Substitutions in a minibinder against a Bacteroidota lipoprotein

The target was a lipoprotein from Bacteroidota, or possibly one domain of it: MNNINKTIMFFLSFVLFSCNENLSLNEKDVIKYDYLKPFLISNKTDFEGKHNIDTEDFEFSYEVVNTKRVLNEIDEKAKRESWHKRNLNTNTISYSKEIEIFKSELSLVVVNIKILENDNRIYFEIK

The starting minibinder had this sequence: SKFSLTLLSLNIEYRVLPDGNRLYTFTFRVRDQHGRVHVLEHDEVVPPSATDADILDRAAFLQQEARRHQKKRHEAEQAAQ

Computed backbone of the complex, before any changes:
């Protein structure tokens, strides 16, 4: 059985530079972040996302029927994937994990979850 | 100095794995605000059904991640001084 190595070398810099910095993100954009899978539950509606051009952070939010149940589901999935949980305050839960997207380069990813009183929308800030 | 990052080159290679999937390696060479060059590599296992367009979309995503990674590094270096 032959393992055929194929090399594709591109200078994509001018193509990628012509892409607009998108202030609005849809769910398809966020799904590309495999490490965020615990935070993207299946029973959600009205997904909204945006990219912060200044900080390179991004945010998303979605509506759920039962906020408490979904937060418990997120917590179980995040723990399974070894995220470290910290309660920042009454309305904010923080999950952190070191991710190796680039070889030998650890990046700390922080997911802050905010829940507003009398709101069925869960807000995520990815730092 | 103010953060900046210039993409110098992007190399995309793959090899076929025993199970028929492909192991893609994306290599970004970037220059920071001090003129220093960083080499950022990302490996990803991809099904053989993925098209060249799928791979280019992935490259665009990874370029944004490379910028985010280097910006966080810059911020950490600023805080340590």
């Amino acid at each position: 059985m032959n393992n055929i190595n194929k090399t594709i070398m591109f200078f994509l810099s001018f193509v990628l530079f012509s892409c607009n910095e998108n202030l609005s993100l849809n769910e398809k954009d966020v799904i590309k972040y495999d490490y965020l899978k615990p935070f993207l539950i299946s029973n959600k509606t009205d997904f909204e996302g945006k990219h912060n051009i200044d900080t390179e952070d991004f945010e998303f939010s979605y509506e759920v029927v039962n906020t408490k149940r979904v937060l418990n589901e997120i917590d179980e999935k995040a723990k399974r994937e070894s995220w470290h949980k910290r309660n920042l305050n009454t309305n904010t839960i923080s999950y952190s994990k070191e991710i190796e997207i680039f070889k030998s380069e650890l990046s700390l990813v922080v997911v802050n979850i905010k829940i507003l009183e009398n709101d069925n929308r869960i807000y995520f800030e990815i730092k | 100095s103010k953060f900046s990052l210039t993409l110098l080159s992007l190399n995309i290679e793959y090899r076929v794995l025993p199970d028929g999937n492909r192991l893609y390696t994306f290599t970004f060479r970037v220059r920071d605000q001090h003129g220093r060059v960083h080499v950022l590599e990302h490996d990803e296992v991809v099904p053989p059904s993925a098209t060249d367009a799928d791979i280019l979309d992935r490259a665009a995503f990874l370029q944004q991640e490379a910028r985010r990674h280097q910006k966080k590094r810059h911020e950490a270096e600023q805080a340590a001084q």

All structures and binding changes described here were computed, not measured.

The first variant, V16Y/E41Q, scored level with the starting design, which remained the baseline. On the binder's third strand, Q41 lost the salt bridge to target K103 but kept the backbone hydrogen bond and packing, suggesting that the charge was dispensable. Y16, on the first strand, only grazed the target.

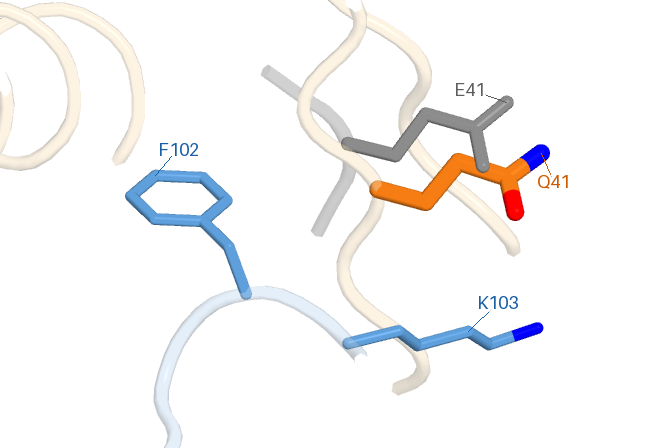
E41Q is shown beside target F102 and K103, with the old side chain gray, the new one orange and target residues blue. Each close-up shows one of several predicted models, with close polar atoms joined by dashes; some don't hold up in repeat predictions, and the text doesn't count them.

A60M, in the binder's helix, left computed binding about the same. Alanine had made no lasting contact, and the longer methionine only just reached target F14.

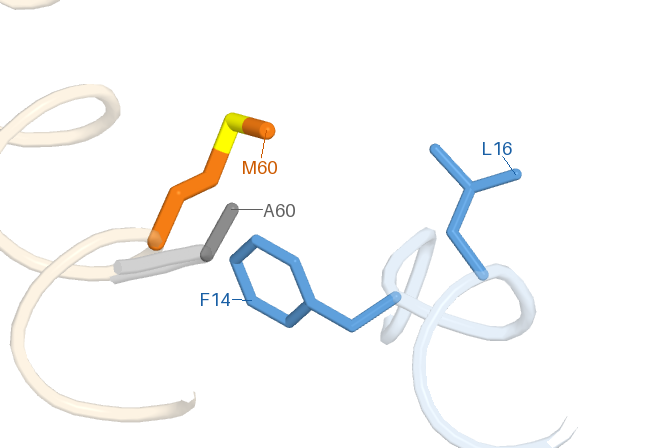
A60M is shown with target F14 and L16.

E13R/D43E also made little predicted difference. On the first strand, R13 settled against target N5, while on the third, E43 gave up the aspartate's packing and salt bridge with target K103. The two effects may have cancelled, or both may have been small.

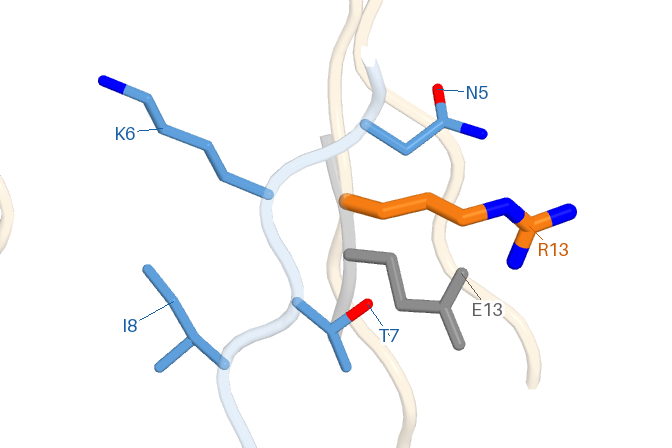
E13R appears with target N5, K6, T7 and I8.

The helix pair A59Y/H69T scored alongside the baseline. H69 had rested against target F102 and E105, hydrogen bonding to the latter, whereas the smaller threonine merely brushed F102 and S107. Position 59 stayed out of contact. The binder shifted and its L62 met target F102, perhaps compensating.

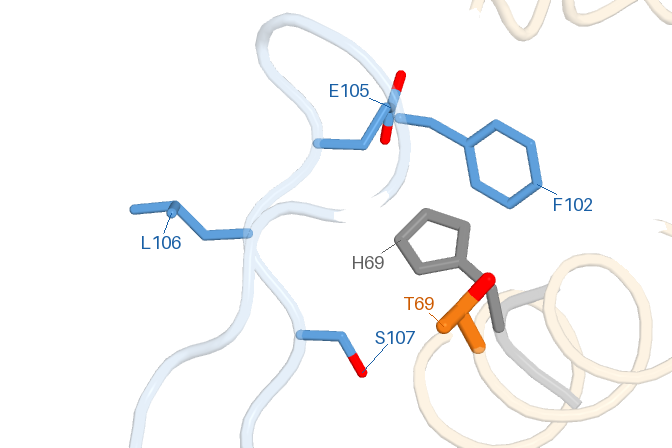
H69T is drawn with target F102, E105, L106 and S107.

N11D/K72R was a better predicted binder and became the baseline. In the helix, K72 had hardly reached the target, but arginine hydrogen bonded to target S107 and the backbone of L108 and K127. Its broad guanidinium group offers several hydrogen bond donors, a plausible source of the gain. However, D11 lost faint first-strand contacts at the same time, and neither substitution was tested alone.

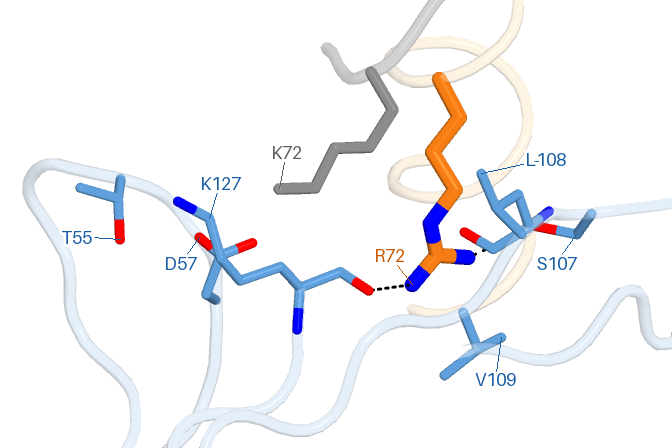
K72R is shown among target residues including D57, S107, L108 and K127.

With A66V/R68I, the modelled interaction got weaker. V66 lay against target F102, as alanine had. I68 traded the arginine's contact with target F58 and hydrogen bond to the E56 backbone for packing against I53. The binder moved, and its R67 lost a salt bridge to target E56, so disrupted polar contacts along the helix may have been the cost.

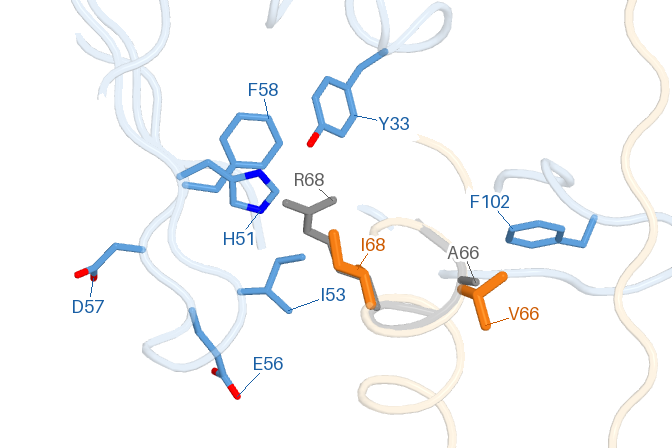
R68I and A66V appear with target residues including I53, E56, F58 and F102.

R15H/E65R scored below the baseline. In the helix, E65 had touched target Y33, I101 and F102 and hydrogen bonded to Y35. Arginine kept only I101 and F102, and binder H69 came away from target F102 as the pose changed. On the first strand, H15 lost just a glancing contact, making position 65 the likelier cause.

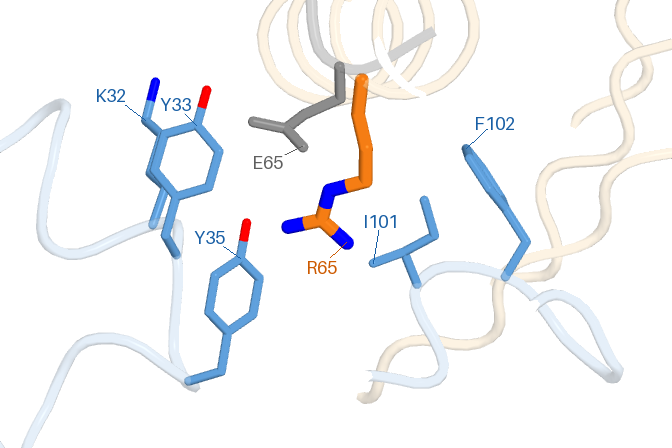
E65R is shown with target K32, Y33, Y35, I101 and F102.

S9R/E65I was predicted to impair binding. Isoleucine preserved the glutamate's packing but could not hydrogen bond to target Y35. On the first strand, R9 found a new contact with target F11. The binder shifted, gaining backbone pairing along that strand while its R68 and H69 lost packing, apparently an unfavorable trade.

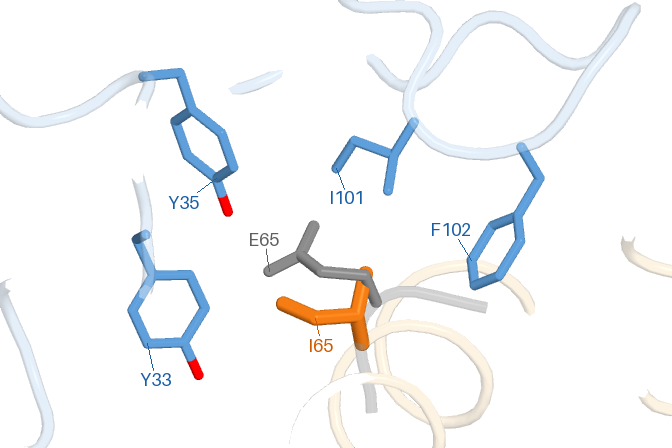
E65I is drawn with target Y33, Y35, I101 and F102.

A76R left the modelled interaction essentially unchanged. Near the end of the binder's helix, neither alanine nor arginine made a consistent contact with the target.

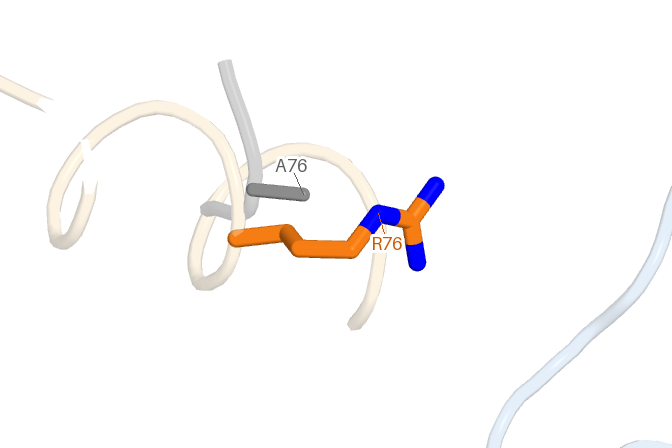
A76R is shown with no target residue close enough to draw.

Y14W/L17D scored about even with the baseline. On the first strand, W14 turned a loose approach into packing and a backbone hydrogen bond with target N5, while position 17 remained out of contact. The added contacts brought no evident benefit.

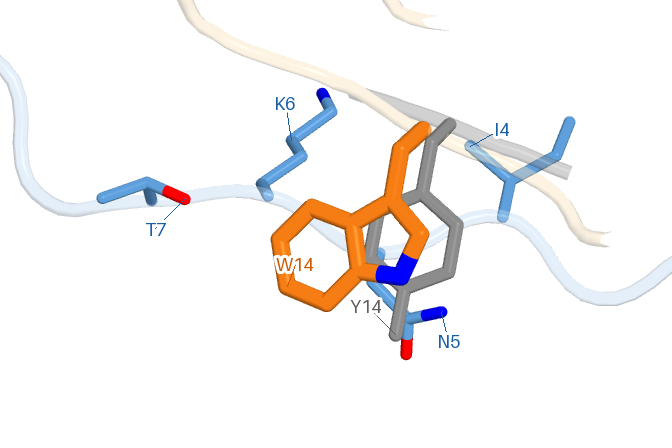
Y14W appears with target I4, N5, K6 and T7.

For L40Y/R58Y, computed binding went down. On the third strand, Y40 kept the leucine's contacts with target F102 and E105. In the helix, Y58 lost the arginine's hydrogen bond to the target K32 backbone. The binder also moved, loosening its H69 from target F102 and E105. Either the extra bulk at 40 or the lost bond at 58 could have been responsible.

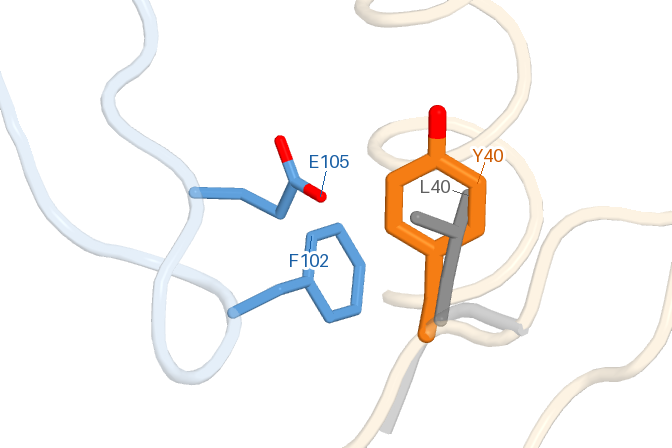
L40Y is shown beside target F102 and E105.

R58E/H69Y was a poorer predicted binder. E58 likewise lost the bond to target K32. Y69 still engaged target E105 and S107 but left F102, and binder R73 lost its salt bridge to E105. With two helix positions changed together, the decline could not be assigned to either.

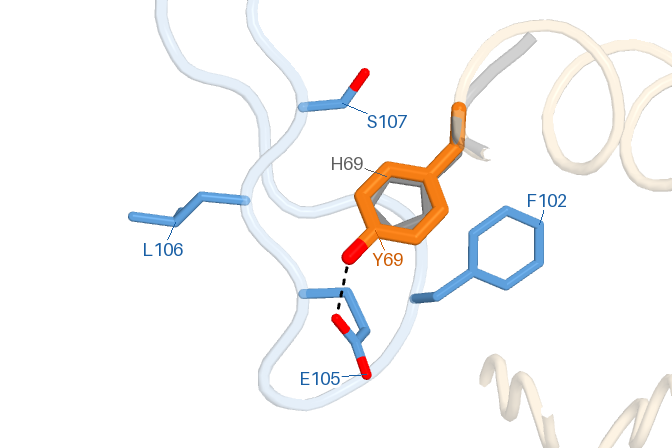
H69Y is drawn with target F102, E105, L106 and S107.

F61M/R72M had little effect on computed binding. M61 covered target K32 and Y33 as phenylalanine had. In a shifted pose, M72 replaced the arginine's hydrogen bonds with packing against target L108. That suggested those bonds were not essential, and that a long nonpolar side chain could also serve here.

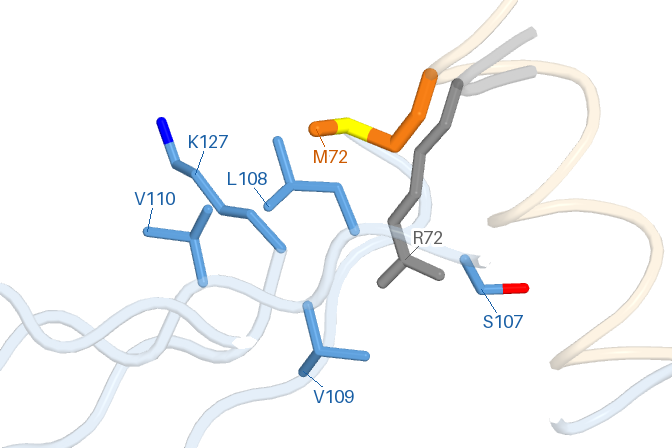
R72M appears with target S107, L108, V109, V110 and K127.

E65L/A76R was predicted to improve binding, and both substitutions joined N11D/K72R in the baseline. Leucine gave up the hydrogen bond to target Y35 but stayed against Y33, I101 and F102, and binder Q64 gained a hydrogen bond to target Y33. R76 made no lasting contact and had been neutral alone, which pointed to leucine. It probably suited this hydrophobic patch better than a charged residue did. Since the isoleucine variant had scored lower, side-chain shape may also have mattered, although S9R clouded that comparison.

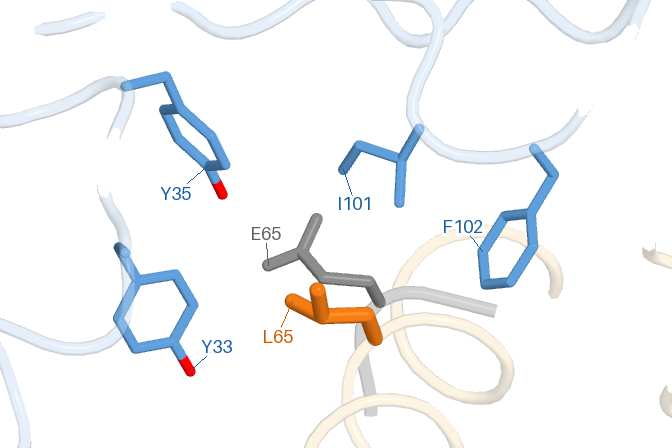
E65L is shown with target Y33, Y35, I101 and F102.

Y14E/R15K scored on a par with the new baseline. Both first-strand positions had only skimmed the target. Now E14 packed and paired its backbone with target K6, and K15 lay against target N3, but closer contact with this N-terminal stretch again brought no advantage.

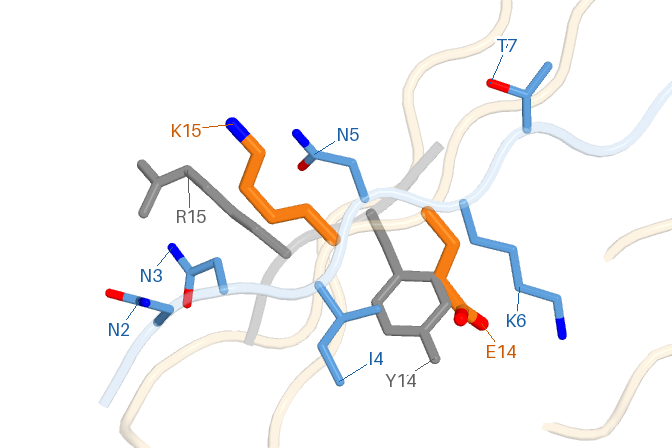
Y14E and R15K are drawn with target residues N2 through T7.

With H69F, the modelled interaction got stronger, and the substitution was carried forward. Histidine had touched target F102 and hydrogen bonded to E105 and S107. Phenylalanine lost those bonds but nestled among target Y35, I101, F102, S107 and V109. One helical turn away, binder L65 exchanged target F102 for Y35. The nonpolar ring likely filled the hydrophobic patch more completely. Tyrosine had not done so, perhaps because its hydroxyl favored a polar partner, though it was tested with R58E and before L65 was present.

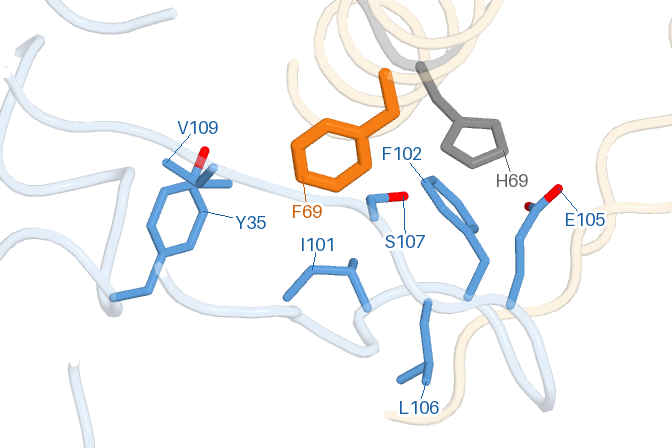
H69F appears among target residues including Y35, I101, F102, S107 and V109.

L10V/Q63E left predicted binding about where it was. On the first strand, V10 swapped a faint contact with target M9 for one with I8, and in the helix, E63 lost a slight touch on target F14. Binder R67 also lost its salt bridge to target E56 without an evident penalty.

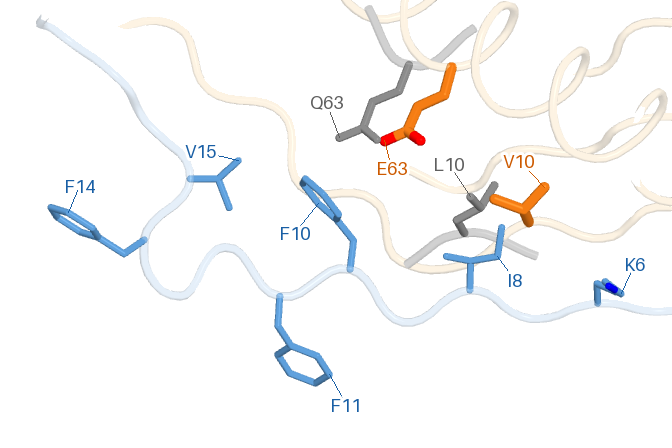
L10V and Q63E are shown with target residues including I8, F11 and F14.

V16P scored much like the baseline. Valine had scarcely reached target N2, and proline made no stable contact. Proline can disrupt a strand, and the pose did shift, but this position seemed to contribute little to the interface.

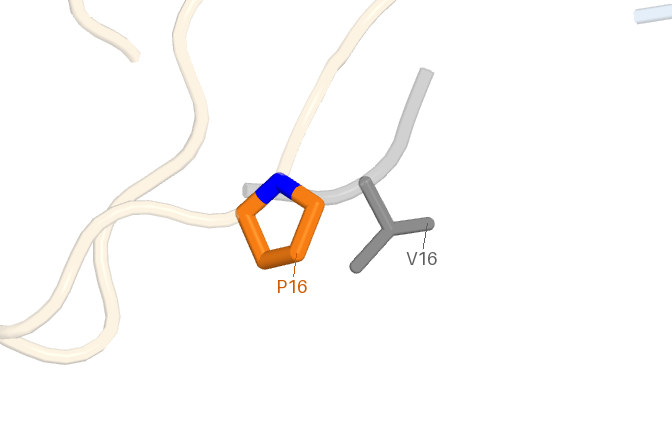
V16P is shown without target residues, as none lies close enough.

E13W produced no clear change in computed binding. Where glutamate had grazed target K6, tryptophan lay against M1 and N3, and binder I12 and Y14 formed backbone hydrogen bonds with target I4 and N2. The contacts did not explain why this brought no gain.

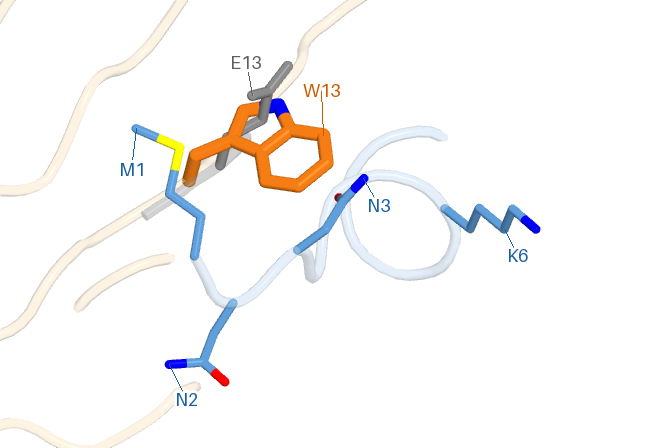
E13W is drawn with target M1, N2, N3 and K6.

The best design overall carried N11D/E65L/H69F/K72R/A76R. It scored far above the start, with a confidently predicted interface, and had this sequence: SKFSLTLLSLDIEYRVLPDGNRLYTFTFRVRDQHGRVHVLEHDEVVPPSATDADILDRAAFLQQLARRFQKRRHEREQAAQ

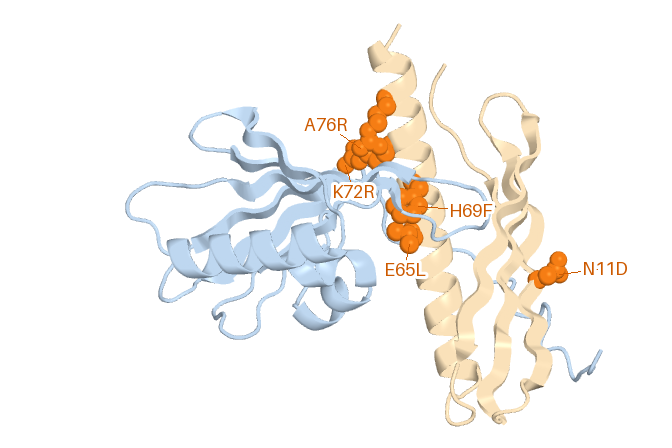
The final complex is shown with the target pale blue, the binder pale orange and the substituted side chains as orange spheres.

Taken together, the predictions favored nonpolar side chains on the helix facing target Y33, Y35, I101, F102 and V109, particularly leucine at binder position 65 and phenylalanine at 69. Binder F28, L40, H42 and A66 surrounded target F102, while phenylalanine or methionine at 61 covered target K32 and Y33. The third strand held target K103 through backbone pairing and the acidic E41 and D43, although either salt bridge appeared expendable.

Around that core, the predictions favored long polar side chains. Binder Q64 bonded to target Y33 and H51, while binder R67, R68, R72 and R73 engaged the acidic target residues E56, D57 and E105 and nearby backbone. Methionine was also tolerated at 72, and binder R76 reached target L108 in the final model.

The changes to avoid were less certain, because each came paired with another: arginine or isoleucine at 65, isoleucine at 68, tyrosine at 69, and replacement of R58, even though that residue made no steady contact in the final model. Extra contacts between the first strand and the target's N-terminal stretch offered no predicted gain.